# A nanobody against a Massilia diguanylate cyclase

The surface this nanobody covered was mostly one helix of a diguanylate cyclase from Massilia, together with the neighbouring strands and loops. It offered charged side chains, an exposed tyrosine and a flat stretch of small residues.

The target: MYFDSLTGALNREGLRDGLLNKWRYRGPHSDLMAVVFIDLDHFKRVNDTHGHATGDEVLRAFAMSVQRAIRTTDKLVRWGGEEFLIVCLGTSGTEAHGLAEKLRAAMPNQIWPCGQQMTASFGVTALQPGEDIGEAIKRADSALYGAKANGRNCVLSA

The starting nanobody: QVQLQESGGGLVQAGGSLRLSCAGSGRAFRSLVVAWFRQAPGKEREFVSSIMSSGKYAVYRDSVKGRFTIARDNAANAVYLQMNSLKPEDTAVYYCAASRSRDDWDYWGQGTQVTVSS

Computed backbone of the complex, before any changes:
Amino acid sequence: MYFDSLTGALNREGLRDGLLNKWRYRGPHSDLMAVVFIDLDHFKRVNDTHGHATGDEVLRAFAMSVQRAIRTTDKLVRWGGEEFLIVCLGTSGTEAHGLAEKLRAAMPNQIWPCGQQMTASFGVTALQPGEDIGEAIKRADSALYGAKANGRNCVLSA
Amino acid sequence: QVQLQESGGGLVQAGGSLRLSCAGSGRAFRSLVVAWFRQAPGKEREFVSSIMSSGKYAVYRDSVKGRFTIARDNAANAVYLQMNSLKPEDTAVYYCAASRSRDDWDYWGQGTQVTVSS
Repeated sequence: MYFDSLTGALNREGLRDGLLNKWRYRGPHSDLMAVVFIDLDHFKRVNDTHGHATGDEVLRAFAMSVQRAIRTTDKLVRWGGEEFLIVCLGTSGTEAHGLAEKLRAAMPNQIWPCGQQMTASFGVTALQPGEDIGEAIKRADSALYGAKANGRNCVLSA
Repeated sequence: QVQLQESGGGLVQAGGSLRLSCAGSGRAFRSLVVAWFRQAPGKEREFVSSIMSSGKYAVYRDSVKGRFTIARDNAANAVYLQMNSLKPEDTAVYYCAASRSRDDWDYWGQGTQVTVSS
């Protein structure tokens, strides 16, 4: 199917299908696209300390929080175990960075199923004209590397 | 095993340039993400720049964007940091580090001192 059963986010197949079937955005800057790559900080500790059932609830809570914060034209994808991607249609790199910072800043104030504060690290990039989204995802992944190296709980754009 | 050795540090006037080199030993170096970190006296070590194993997808901390350029030469088993428009705030020991994962930096060099005078 096209959705992750735990979180309700798109899976990678759902992302691929949406790209092929041309998700529609007719507002201003319709040629713009940005991606936000996300990794939950220290998620292994949550599983090791509280068990995988609690870890699954943390993932569900995170996905729900993101879905509430993004526009209907933005797409949330579960990329891997604790990794998420937001595809932001009609959105500049600067706007996507602002979204990522909004998401980041909200996390410490959220009540999490594990009883501990959770944070995430974010890598942001805008697609260049004519660029394959796979290249942009790799660039956002590199920015995410930098965010983790920069002490986690931060947003880096590339 | 991978060993890293930095070179190219020194004393330079504000506005000047330096080029740091990170020489890696072993073929595994070519498969690693390489990053530069720096640490000023009394401060925590901070991320400066990174580059993926392919030599693509360079990332920079905001304070160095437009001034520093990271580049990779896998044939030479080396990574470089070109530092232009240097400021006194850039004064630090610069470390090369390498990793396979986002969570851990497995290999570290000894560091090279960069001093920017006003």

Numbering runs sequentially along each chain, not by an antibody scheme. Every structure and binding change here came from computer prediction, with nothing measured at the bench.

At the outset, the binder's CDR2 lay along the target helix from E135 to Y145, its framework covered the target's G146, A149 and N150, and CDR3 reached toward the target's D39, E83 and D141. Each step made substitutions in the parent, meaning the best design up to that point.

## The margins of CDR2 and CDR3

We begin with A to P at position 58, in CDR2, and predicted binding rose. Both alanine and proline only grazed the target's A158, but next door the binder's Y57 gained packing against the target's S142. Proline restricts the backbone, so it may have steadied its neighbour. This became the parent.

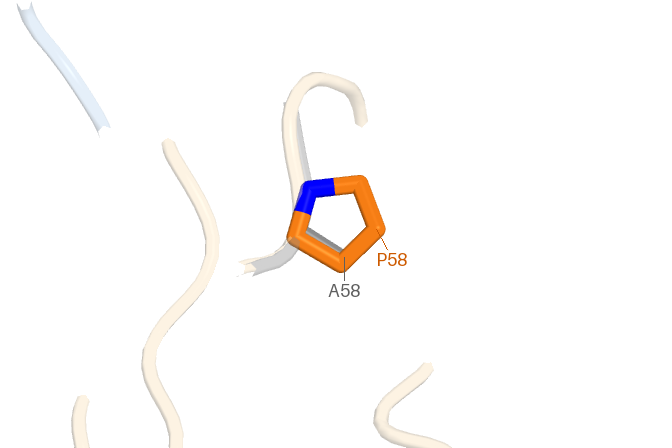
A to P at position 58, with no target residue near enough to draw; close-ups show old side chains in gray, new ones in orange and target residues in blue. Here and below, any dashes link polar atoms that lie close in one sampled model; the discussion ignores those that don't recur across predictions.

The mutant with S to T at position 99 and W to Y at position 105, both in CDR3, was expected to bind more avidly than the parent. Threonine, like serine, just brushed the target's Y145. Tyrosine kept tryptophan's packing on the target's A149 but not on Y145, and the binder's D103 lost a salt bridge to the target's R152. Those contacts did not explain the gain, and neither substitution could be credited alone. Both were carried forward.

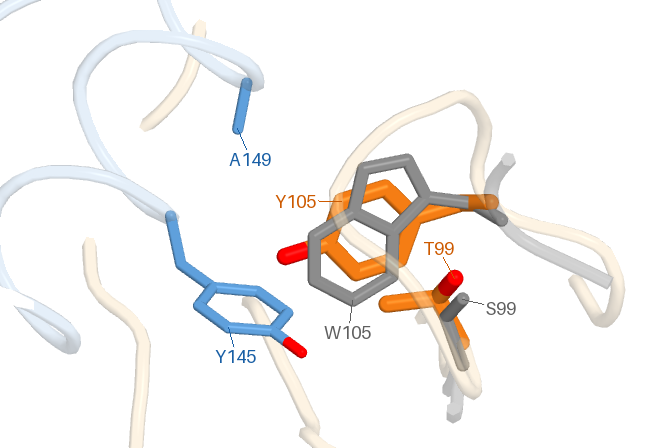
S to T at position 99 and W to Y at position 105, with the target's Y145 and A149.

## Around the target's Y145 and A149

After R to V at position 102, in CDR3, predicted affinity was far lower. The arginine had formed salt bridges with the target's D39, E83 and D141 while packing against L144, Y145 and K148. With valine, the binder could not be placed reliably. A short, uncharged side chain presumably could neither reach nor complement that acidic cluster.

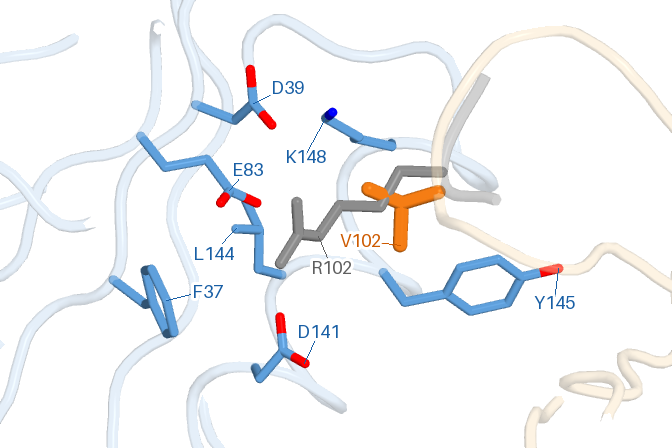
R to V at position 102, with the target's F37, D39, E83, D141, L144, Y145 and K148.

The variant with V to E at position 33, in CDR1, was severely impaired in modelled binding. Valine had rested against the target's Y145, and glutamate left no trustworthy complex to inspect. Burying a carboxylate against an aromatic ring was probably too costly.

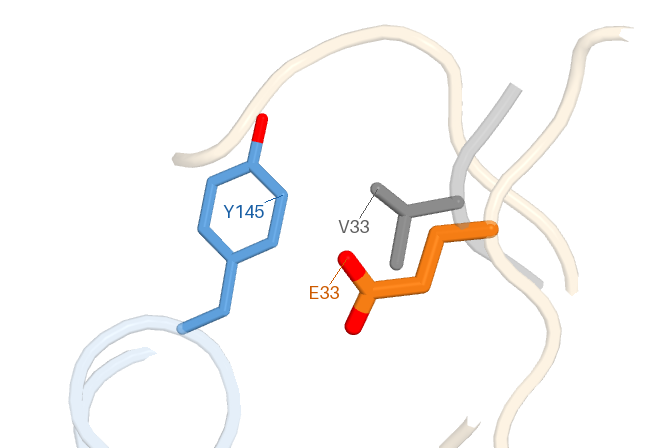
V to E at position 33, with the target's Y145.

Consider next M to Q at position 52, in CDR2, together with R to V at position 102, a pair that greatly worsened predicted binding. Methionine had packed on the target's S142 and Y145, and arginine had engaged the acidic cluster. No dependable binding mode emerged. Since the valine had done as much alone, we learned little about glutamine.

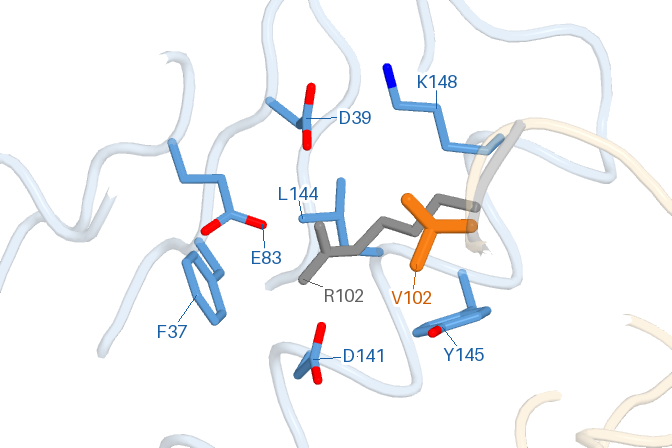
R to V at position 102, with the variant laid onto the earlier design's pose, near the target's D39, E83, D141 and Y145.

Following Y to V at position 105, the complex showed much weaker computed binding. Tyrosine had covered the target's A149, whereas valine made no consistent contact. Packing on the target's Y145 also shifted, with the binder's M52 losing it and its S50 and T99 gaining it. Tryptophan and tyrosine had both reached A149, which suggested that this position needed a large ring. The parent kept its tyrosine.

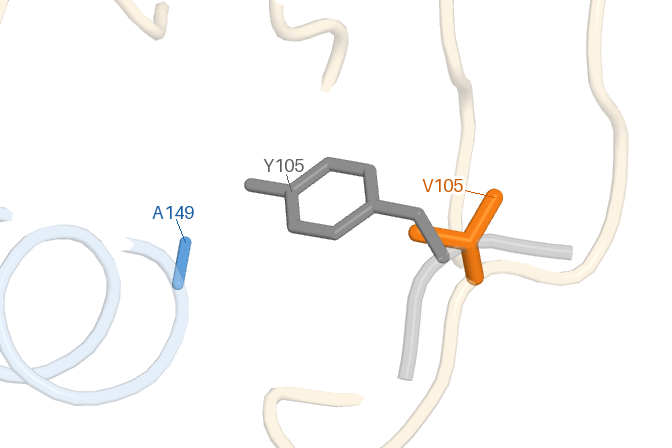
Y to V at position 105, with the target's A149.

## CDR2 along the helix

With P to G at position 58, binding dropped in the model. Proline's faint touch on the target's A158 disappeared, though that seemed too little to account for the change. Proline had outperformed both alanine and the very flexible glycine, which fitted the idea that backbone stiffness mattered here.

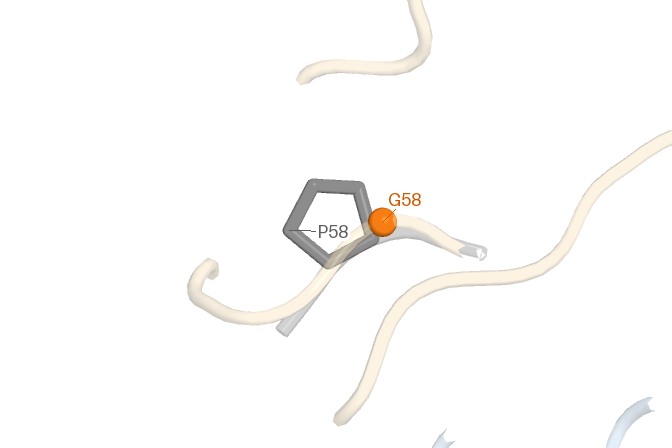
P to G at position 58, with no target residue near enough to draw.

The mutant with Y to D at position 57 and P to Q at position 58 was predicted to bind far less avidly than the parent. Tyrosine had hydrogen-bonded to the target's E135, packed on K138, R139 and S142, and made a backbone hydrogen bond to S142. The variant's placement was uncertain. An acid near E135 and the loss of proline were both plausible causes, and this step could not separate them.

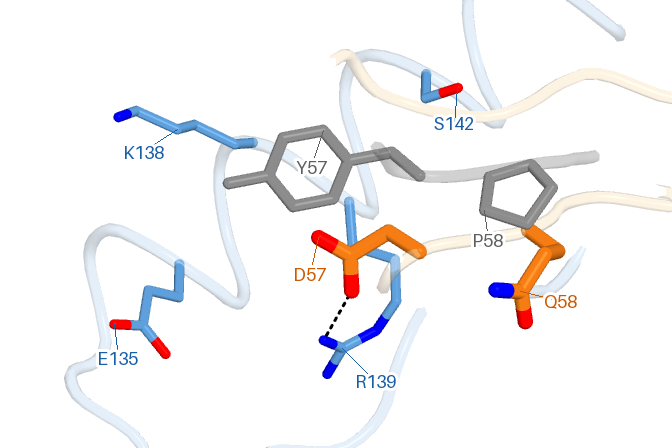
Y to D at position 57 and P to Q at position 58, with the target's E135, K138, R139 and S142.

After Y to I at position 57 alone, computed affinity was much lower. Again there was no reliable complex, this time with the proline intact. Isoleucine is hydrophobic but lacks the flat ring that had lain across the target's K138 and R139 and the hydroxyl that could reach E135, so hydrophobicity alone was apparently not enough.

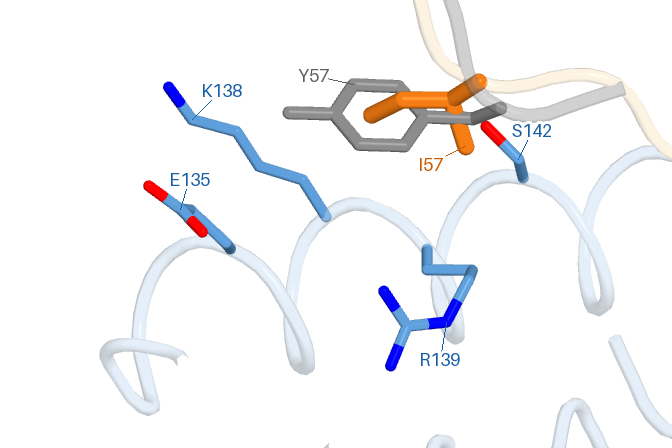
Y to I at position 57, with the target's E135, K138, R139 and S142.

For S to R at position 50, in CDR2, combined with D to N at position 104, in CDR3, predicted binding was heavily impaired. Serine had sat lightly by the target's S142 and G146, and aspartate had formed a salt bridge with the target's R152. No convincing arrangement was found. Arginine may have crowded the helix, or neutralising the aspartate may have cost a useful ion pair. The parent stayed as it was.

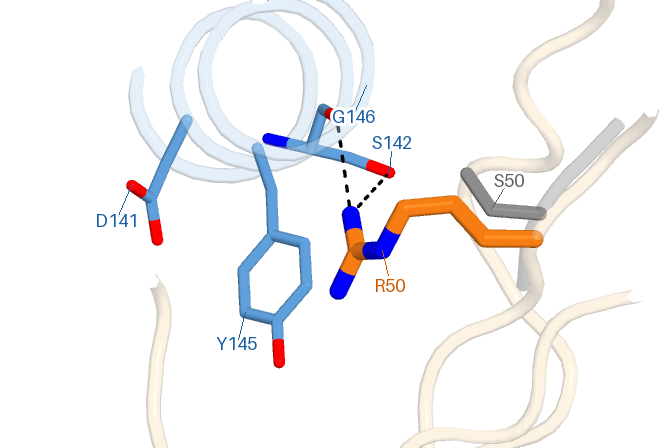
S to R at position 50, with the target's D141, S142, Y145 and G146.

## The loops facing E135 to K148

Now consider R to H at position 100, in CDR3, which left predicted binding about where it was. Both residues only skimmed the target's Y145. This position's hydrogen bond to Y145 in the starting design had involved the backbone, so the side chain probably mattered little. The parent retained arginine.

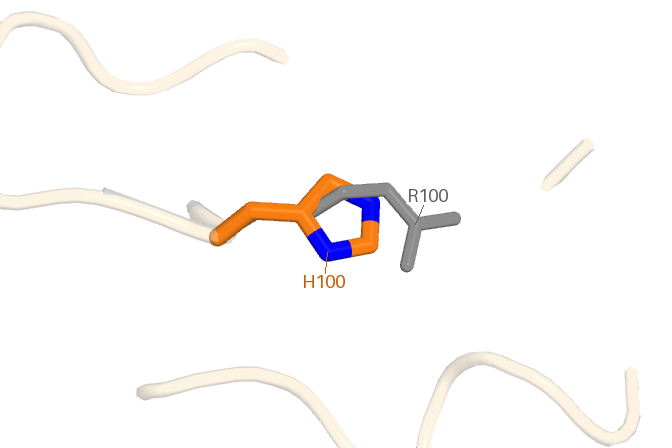
R to H at position 100, with no target residue near enough to draw.

Following S to N at position 50, the complex showed improved binding in the model. Where serine had hardly met the helix, asparagine hydrogen-bonded to both the backbone and the side chain of the target's S142. The binder's T99 also gained packing on the target's Y145. An amide can donate and accept hydrogen bonds, and this one seemed just long enough to span the gap. This became the new parent.

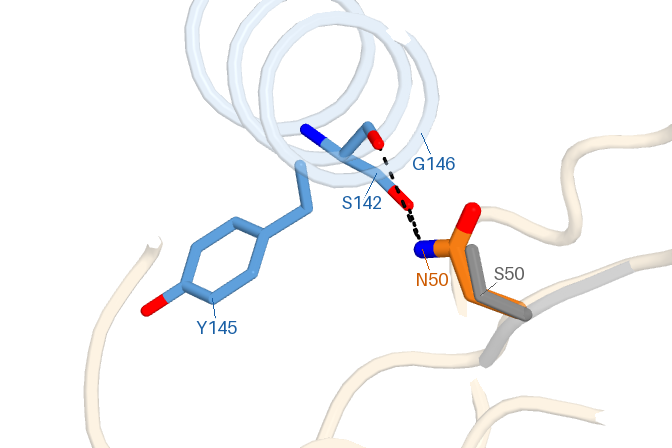
S to N at position 50, with the target's S142, Y145 and G146.

With Y to E at position 57, modelled binding fell sharply. Glutamate preserved the packing on the target's K138 and R139 and the backbone hydrogen bond to S142. However, it put a negative charge beside the target's E135 in place of tyrosine's hydrogen bond, and the binder's K56 lost its salt bridge to E135. Repulsion likely added to the cost of losing the ring.

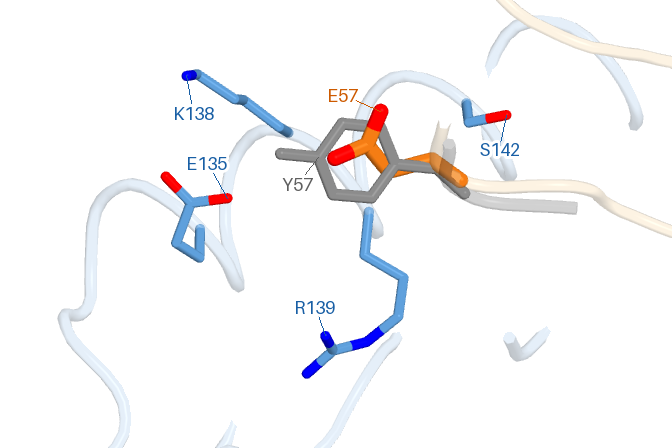
Y to E at position 57, with the target's E135, K138, R139 and S142.

The mutant with R to N at position 102 was expected to bind far less avidly than the parent. Asparagine still packed on the target's Y145 and K148 and added a hydrogen bond to K148, but the salt bridges to D39, E83 and D141 vanished, as did the packing on L144. The binder's T99 packing and R100 backbone hydrogen bond to Y145 went too. As with valine, a short neutral residue seemed unable to replace a long cation.

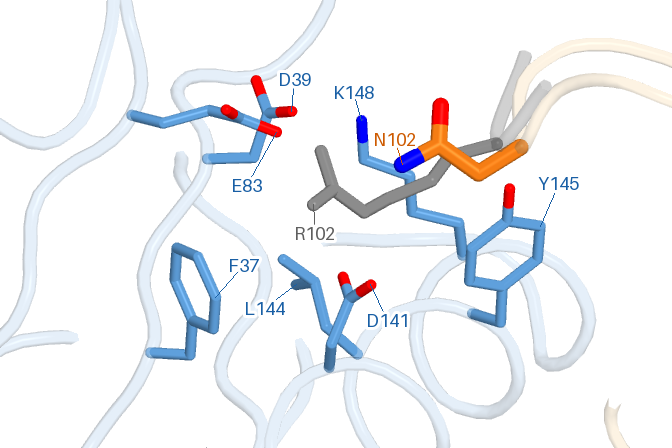
R to N at position 102, with the target's F37, D39, E83, D141, L144, Y145 and K148.

After Y to T at position 57, predicted affinity was again far lower. Threonine held on to the target's R139 and the backbone hydrogen bond to S142, but lost K138 and E135, and the binder's K56 salt bridge to E135 broke. A hydroxyl on so short a side chain apparently could not stand in for tyrosine's.

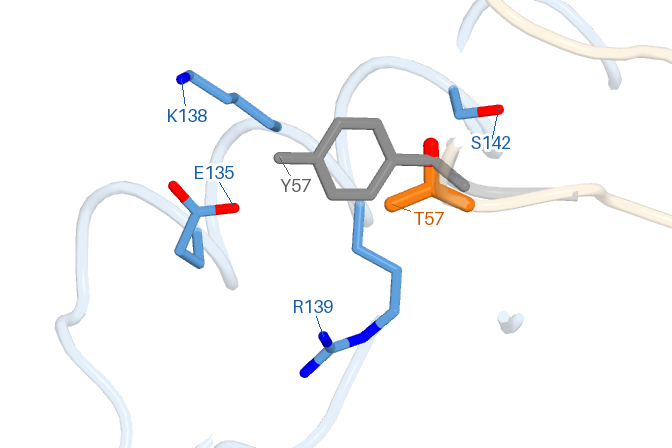
Y to T at position 57, with the target's E135, K138, R139 and S142.

The variant with Y to V at position 57 and S to D at position 101, in CDR3, was badly impaired in computed binding. Tyrosine had spanned the target's E135 to R139, while serine had merely brushed the target's Y145. The model settled on no credible complex. Given the isoleucine and threonine results, losing tyrosine could have sufficed, so aspartate's effect remained unknown.

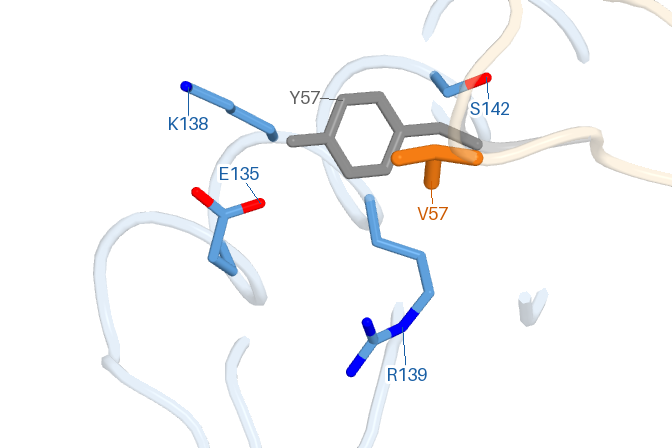
Y to V at position 57, from the variant also carrying S to D at position 101, with the target's E135, K138, R139 and S142.

## What this surface asked of a binder

The best design carried S to N at position 50, A to P at position 58, S to T at position 99 and W to Y at position 105. It was predicted to bind far better than the starting nanobody, with a confidently modelled interface.

Its sequence: QVQLQESGGGLVQAGGSLRLSCAGSGRAFRSLVVAWFRQAPGKEREFVSNIMSSGKYPVYRDSVKGRFTIARDNAANAVYLQMNSLKPEDTAVYYCAATRSRDDYDYWGQGTQVTVSS

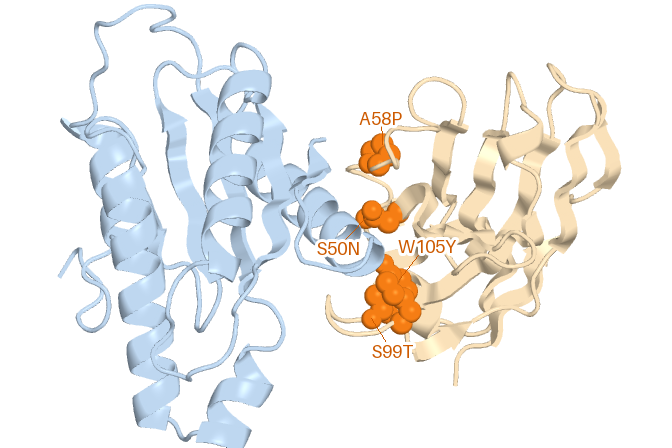
The whole final complex, with the target in pale blue, the binder in pale orange and side chains that differ from the start as orange spheres.

The predictions favored arginine at binder position 102, reaching the target's D39, E83 and D141, and tyrosine at 57, lying across the target's K138 and R139 and bonding to E135. They also favored a small hydrophobic residue at 33 against the target's Y145, asparagine at 50 facing the target's S142, proline at 58 and an aromatic ring at 105. Position 100 tolerated histidine. The binder's framework F37 and F47 covered the target's A149 but were never varied.

The predictions argued against short neutral residues at 102, an acid at 33, glycine at 58, valine at 105 and every replacement tried for the tyrosine at 57.